The target was a non-haem dioxygenase N-terminal domain-containing protein from Pentapetalae.

Target sequence: MPMLALPSLQPPPSMDHQTEQKPLVFDASVLRYESNVPAQFIWPEDEKPCAEPPPPLLVHPIDLGAVLSGDPLAISNATRLVNDACQKHGFFLVVNHGVNSQLIKEAHKNIDFFFGMPLSEKQRAQRKPGDHCGYASSFTGRFSSKLPWKETLSFRYCSDHQSSNIVENYFVNVMGEEFRQFGRLYQDYCEAMSTLSLGIMELLG

Starting nanobody, numbered sequentially along the chain: EVQLVESGGGVVQPGGSLRLSCVASRIDYNLNLAAWYRQTPGNQRDWLATIIGERTTDYADSVKGRFTVSRDNAKNTVYLQMNSLRPEDTALYYCRDLIRSYWGQGTLVTVSS

All structures and binding effects described here were computed, and none was measured.

## Mutant 1: I99R and R100K

With I99R and R100K engineered into CDR3, the nanobody was predicted to be a looser partner than the starting design, our initial reference. Ile99 had rested against the target's Phe113 and Met117, while Arg100 only grazed Pro118. The mutant gave no reliable pose. Putting a charge on that hydrophobic patch was the likelier problem, although the pair did not separate the two effects.

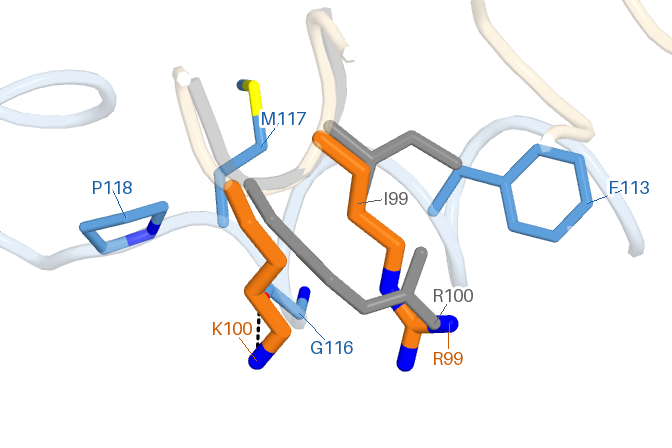
I99R and R100K near the target's Phe113, Met117 and Pro118, with old side chains gray, new ones orange and target residues blue. The close-ups each come from a single predicted structure, whose polar contacts are dashed; the description keeps to bonds found in a majority of the models.

## Mutant 2: N32L and T56Y

Following N32L in CDR1 and T56Y in CDR2, the target was expected to be bound less well than by the reference. Asn32 had lain against the target's Phe113, and Thr56 against its Gln181. No convincing complex emerged, so either the loss of a polar amide or the added aromatic bulk could have been responsible.

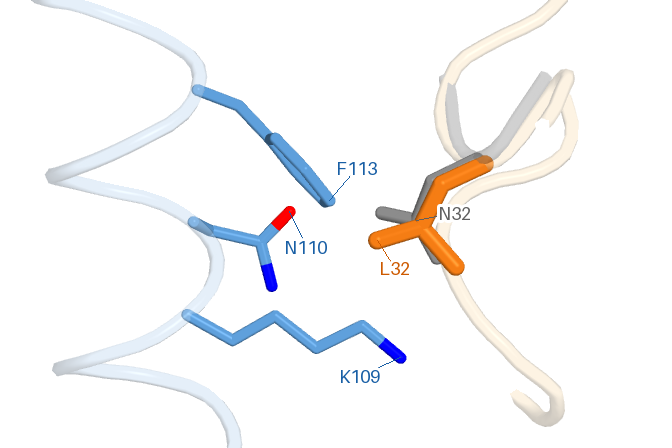
N32L, overlaid on the earlier pose, near the target's Lys109, Asn110 and Phe113.

## Mutant 3: N32W and T57Y

The combination of N32W and T57Y reduced predicted affinity. Asn32 had packed on the target's Phe113, whereas Thr57 in CDR2 hardly reached Gln181. Tryptophan can stack on phenylalanine given enough room, but this mutant could not be placed with confidence. Position 32 may prefer something small and polar, though both of its replacements came with a second substitution.

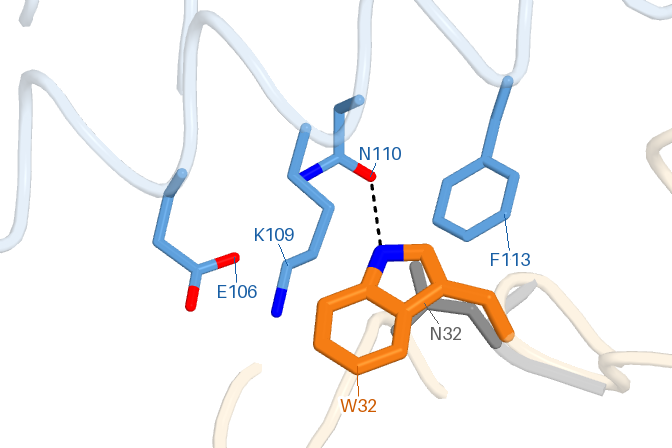
N32W near the target's Glu106, Lys109, Asn110 and Phe113.

## Mutant 4: R55D

Introducing R55D into CDR2 made the nanobody a tighter partner in the prediction. Neither arginine nor aspartate held a steady contact with the target, so the contacts did not explain the gain. The charge reversal may have acted through longer-range electrostatics or the conformation of the loop. This mutant became the reference.

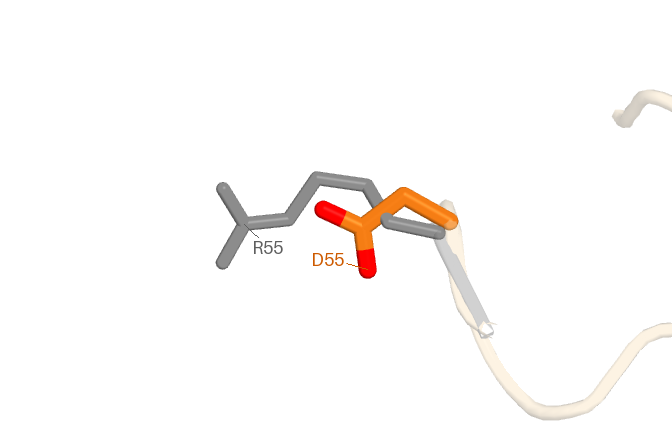
R55D, with no target residue close enough to be drawn.

## Mutant 5: T56S

After T56S, modelled binding was about as good as the reference's. Threonine had packed against the target's Gln181; serine, which lacks its methyl group, hydrogen-bonded to that residue instead. The binder also gained a backbone hydrogen bond from Thr57 to Gln181 and packing of Thr50 on Glu178. These extra contacts brought no clear benefit, and the reference kept Thr56.

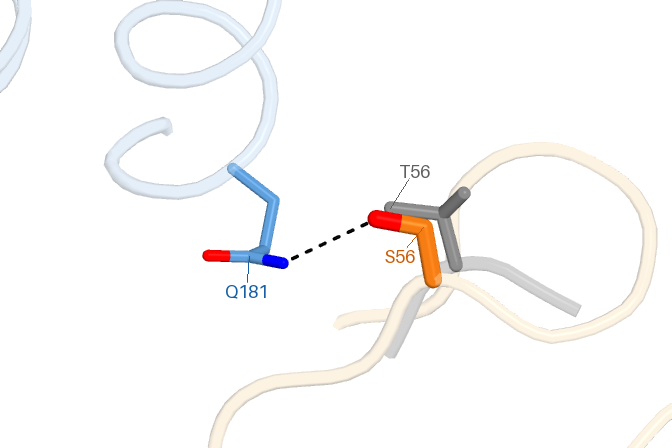
T56S beside the target's Gln181.

## Mutant 6: L33F and S101D

Together, L33F in CDR1 and S101D in CDR3 sharply reduced computed affinity. Leu33 had brushed the target's Met117, Phe179 and Phe182, and Ser101 had packed against and hydrogen-bonded to Glu121. No dependable pose remained. Aspartate would replace a hydrogen-bond donor with a negative charge facing a glutamate, a plausible cause, but crowding by the new phenyl ring could also have contributed.

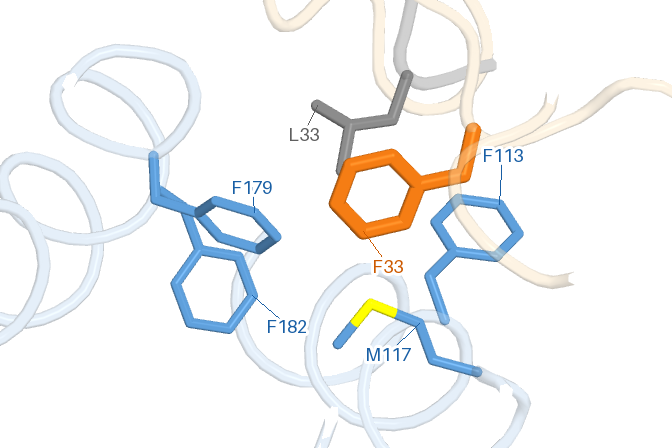
L33F near the target's Phe113, Met117, Phe179 and Phe182.

## Mutant 7: D58Y

With D58Y in CDR2, the target was predicted to find the nanobody a much looser partner. Asp58 had formed a salt bridge with the target's Arg180 and packed on Gln181. Tyrosine is larger and uncharged, so it could not preserve that ion pair, which probably explained why the complex could no longer be modelled reliably.

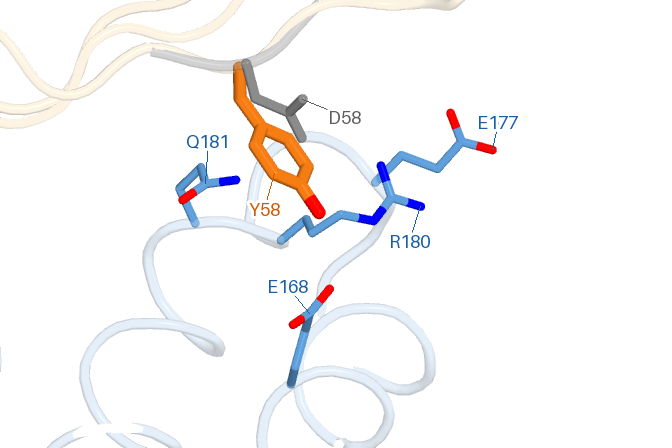
D58Y, overlaid on the earlier pose, near the target's Glu168, Glu177, Arg180 and Gln181.

## Mutant 8: I52G

Following I52G in CDR2, the target was expected to be bound better than by the reference. Isoleucine had packed on the target's Gln181 and Phe182, and glycine kept no steady contact. Elsewhere, however, the binder's Leu33 settled onto Phe179, and its Glu54 packed against and hydrogen-bonded to Gln102. Removing a rigid, β-branched side chain may have let the surrounding loops seat more comfortably. The new reference carried R55D and I52G.

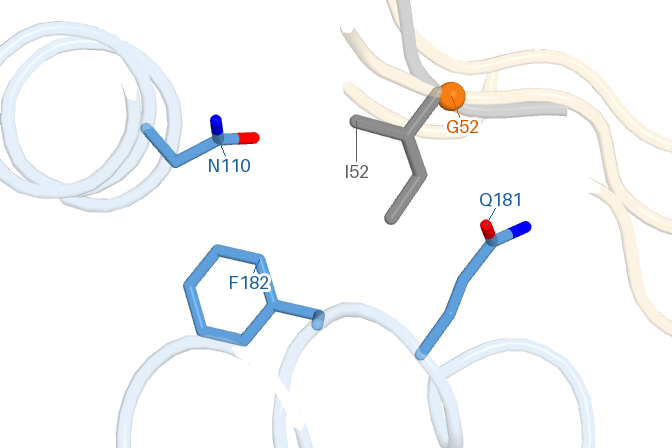
I52G near the target's Asn110, Gln181 and Phe182.

## Mutant 9: L98I

In the modelled complex, L98I in CDR3 was a strongly affinity-reducing substitution. Leu98 had lain against Glu178 and Phe179 in a loop of the target, and with isoleucine no credible pose was found. The two side chains have the same volume and similar hydrophobicity, so shape was the probable issue: isoleucine branches closer to the backbone.

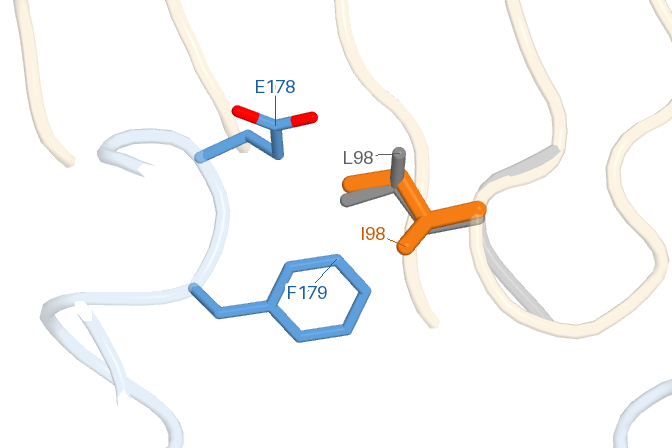
L98I, overlaid on the earlier pose, beside the target's Glu178 and Phe179.

## Mutant 10: D58T

Engineering in D58T gave a far looser predicted partner. The salt bridge from Asp58 to the target's Arg180 was no longer possible, and the binder's placement became uncertain. Threonine is polar and close to aspartate in size, so the bulk of tyrosine had probably not been the main trouble earlier. Both replacements lacked the negative charge.

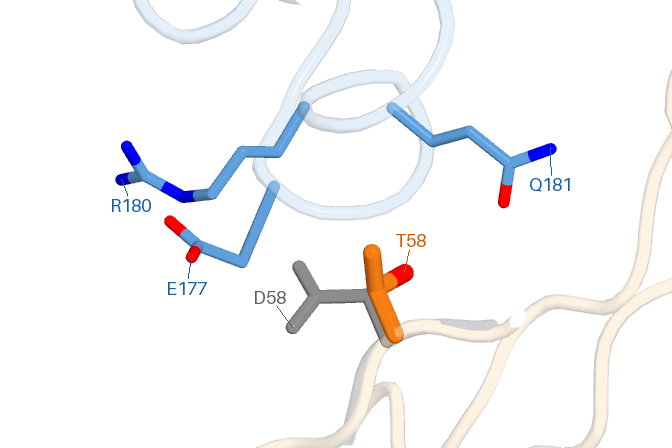
D58T near the target's Glu177, Arg180 and Gln181.

## Mutant 11: G52L and T56S

After G52L and T56S in CDR2, computed binding was better than the reference's. Where glycine had made no steady contact, Leu52 packed on Gln181 and Leu185 in a helix of the target. Ser56 hydrogen-bonded to Gln181, which Thr56 had by then only skimmed. The binder's Asn32 gained a hydrogen bond to Asn110, while its Glu54 lost both its contacts with Gln102 and a potentially repulsive approach to Glu106.

Leucine may have supplied hydrophobic packing without the β-branch of the original isoleucine. T56S alone had made little difference, but on another background, so the gain could not be assigned to either substitution. Both joined R55D in the new reference.

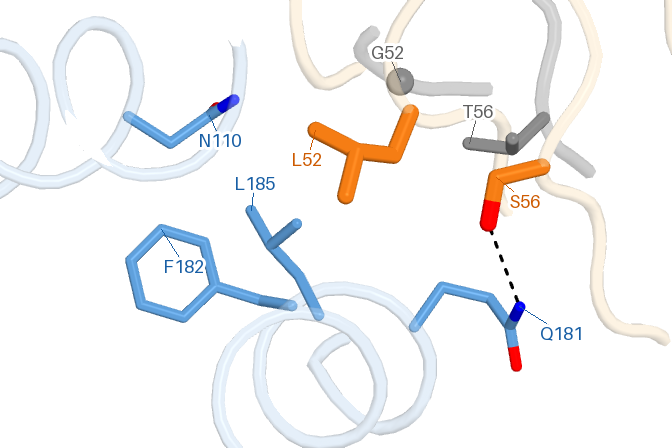
G52L and T56S near the target's Asn110, Gln181, Phe182 and Leu185.

## Mutant 12: R100K

On its own, R100K in CDR3 was roughly neutral for predicted affinity and was not kept. Arginine had just reached the target's Pro118, and lysine retained the charge while lightly touching Gly116 and Pro118. This tolerance pointed to I99R as the damaging substitution in the first mutant, though the background had since changed.

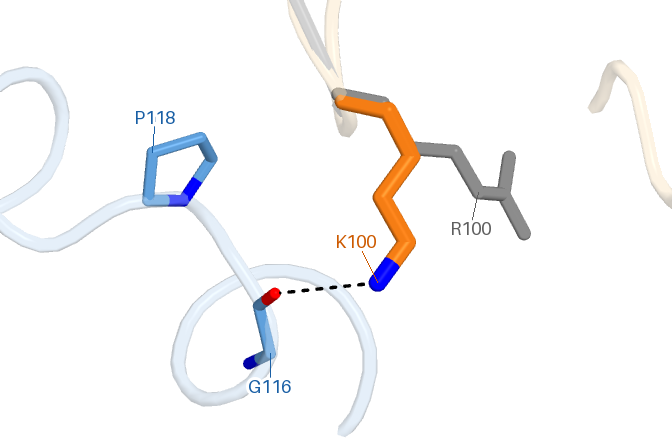
R100K near the target's Gly116 and Pro118.

## Mutant 13: N30S and L33M

With N30S and L33M in CDR1, the nanobody was modelled as an essentially unchanged partner. Serine gave up the marginal contact of Asn30 with the target's Phe113, while methionine kept the packing of Leu33 on Phe179 and extended it to Phe182. Either both effects were small or they cancelled, and the reference stayed as it was.

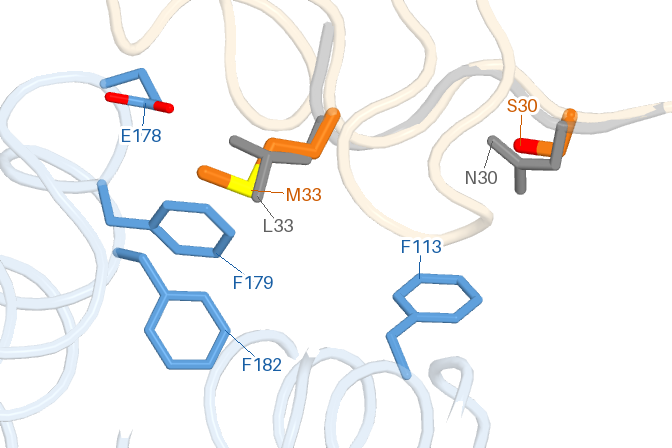
N30S and L33M near the target's Phe113, Glu178, Phe179 and Phe182.

## Mutant 14: T50V and D58P

Following T50V and D58P in CDR2, predicted binding was far worse than the reference's. Thr50 had packed on the target's Glu178 and hydrogen-bonded to its backbone; Asp58 had paired with Arg180 and packed against it and Gln181. Valine lacks the hydroxyl, and proline lacks the charge and constrains the backbone. No trustworthy pose resulted. Since losing Asp58 had been very costly before, the effect of valine remained unknown.

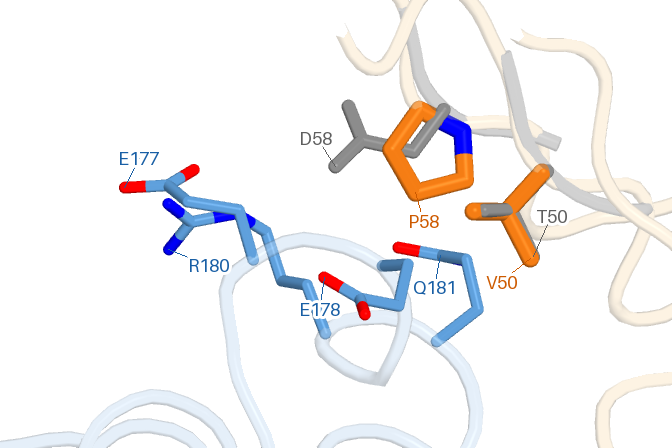
T50V and D58P, overlaid on the earlier pose, near the target's Glu177, Glu178, Arg180 and Gln181.

## Mutant 15: L33M

Taken alone, L33M left computed affinity about the same and was not carried forward. The flexible methionine again reached both Phe179 and Phe182 of the target, where leucine had packed only on Phe179, and the binder's Leu52 also gained contact with Phe182. Either aliphatic side chain apparently served, which suggested that N30S had mattered little as well.

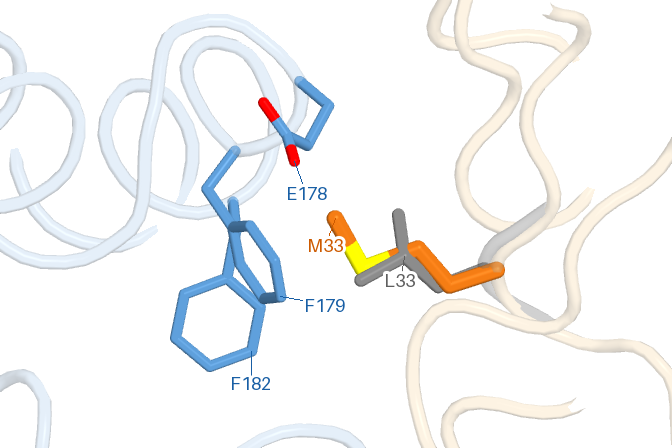
L33M near the target's Glu178, Phe179 and Phe182.

## Mutant 16: R96Y

With R96Y in CDR3, the target was expected to find the nanobody a much looser partner. Arg96 had formed salt bridges with both Glu121 and Glu178 of the target, despite the like charge of its nearby Arg124. The tyrosine mutant yielded no reliable complex, presumably because a neutral ring could not hold two carboxylates as the guanidinium group had.

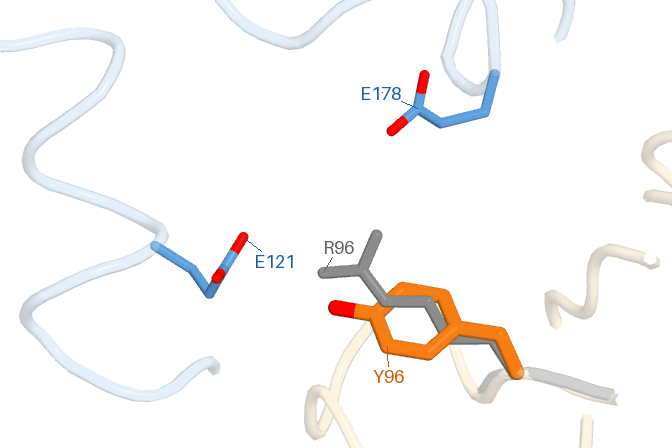
R96Y, overlaid on the earlier pose, beside the target's Glu121 and Glu178.

## Mutant 17: R96E

After R96E, the target was predicted to be bound far less well than by the reference. Glutamate might have suited the target's Arg124, but it would have turned the salt bridges with Glu121 and Glu178 into repulsions, and the pose was again uncertain. Together with the tyrosine result, this suggested that the two acidic residues set the preference here.

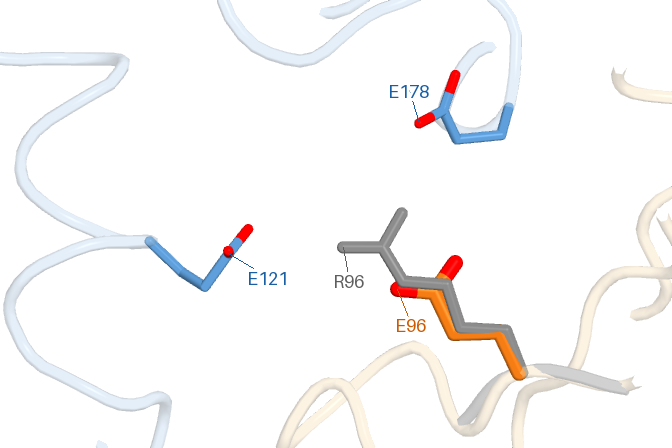
R96E, overlaid on the earlier pose, beside the target's Glu121 and Glu178.

## Mutant 18: T50H

The T50H substitution in CDR2 greatly reduced modelled affinity. Thr50 had sat against the target's Glu178, hydrogen-bonded to its backbone, and the mutant could not be positioned convincingly. Histidine can also form hydrogen bonds, but its ring was probably too large, or wrongly angled, to reproduce such a close contact.

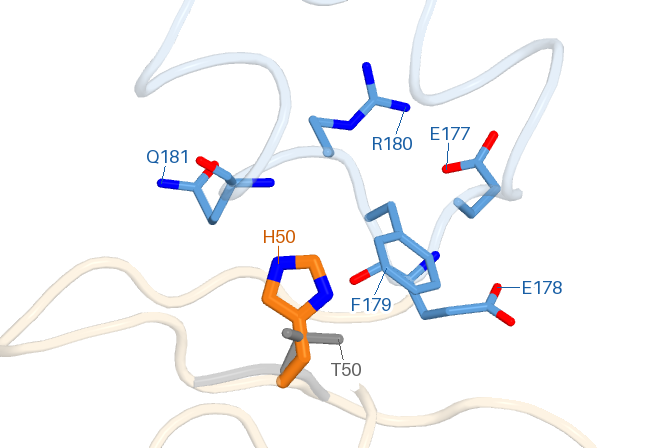
T50H, overlaid on the earlier pose, near the target's Glu177 to Gln181.

## The resulting design

The best design overall was mutant 11, which differed from the start by I52L, R55D and T56S. It was predicted to bind far better than the starting nanobody, with moderate confidence in the interface.

Its sequence: EVQLVESGGGVVQPGGSLRLSCVASRIDYNLNLAAWYRQTPGNQRDWLATILGEDSTDYADSVKGRFTVSRDNAKNTVYLQMNSLRPEDTALYYCRDLIRSYWGQGTLVTVSS

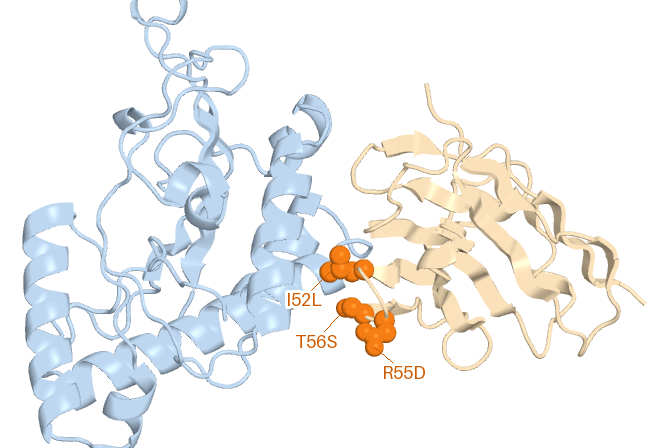
The whole final complex, with the target pale blue, the binder pale orange and side chains that differ from the start as orange spheres.

The predictions favored a binder that matched the target's charges and fitted closely around its Glu177 to Phe179 loop. Arg96 supplied a positive charge between the target's Glu121 and Glu178, and Asp58 a negative one for Arg180. Small hydroxyl-bearing residues suited position 50, against the Glu178 backbone, and position 101, beside Glu121. The framework's Tyr37 hydrogen-bonded to Glu178 and its Trp47 packed on Glu177 and Glu178, though neither was varied.

The hydrophobic contacts called for aliphatic side chains of the appropriate shape: leucine at 98 and leucine or methionine at 33 against Phe179, and isoleucine at 99 against Phe113, alongside the polar Asn32 that reached Asn110. In CDR2, the favored combination was Leu52 and Ser56 around the target's Gln181, with Asp55 outside the direct contacts. Positions 30 and 100 appeared to tolerate conservative changes.

The substitutions to avoid, by these predictions, were those that removed either charged anchor, put histidine at 50 or put isoleucine at 98. Arginine at 99, aspartate at 101, and large hydrophobic residues at 32 or aromatic ones at 33, 56 and 57 were also suspect, although they were only examined in pairs.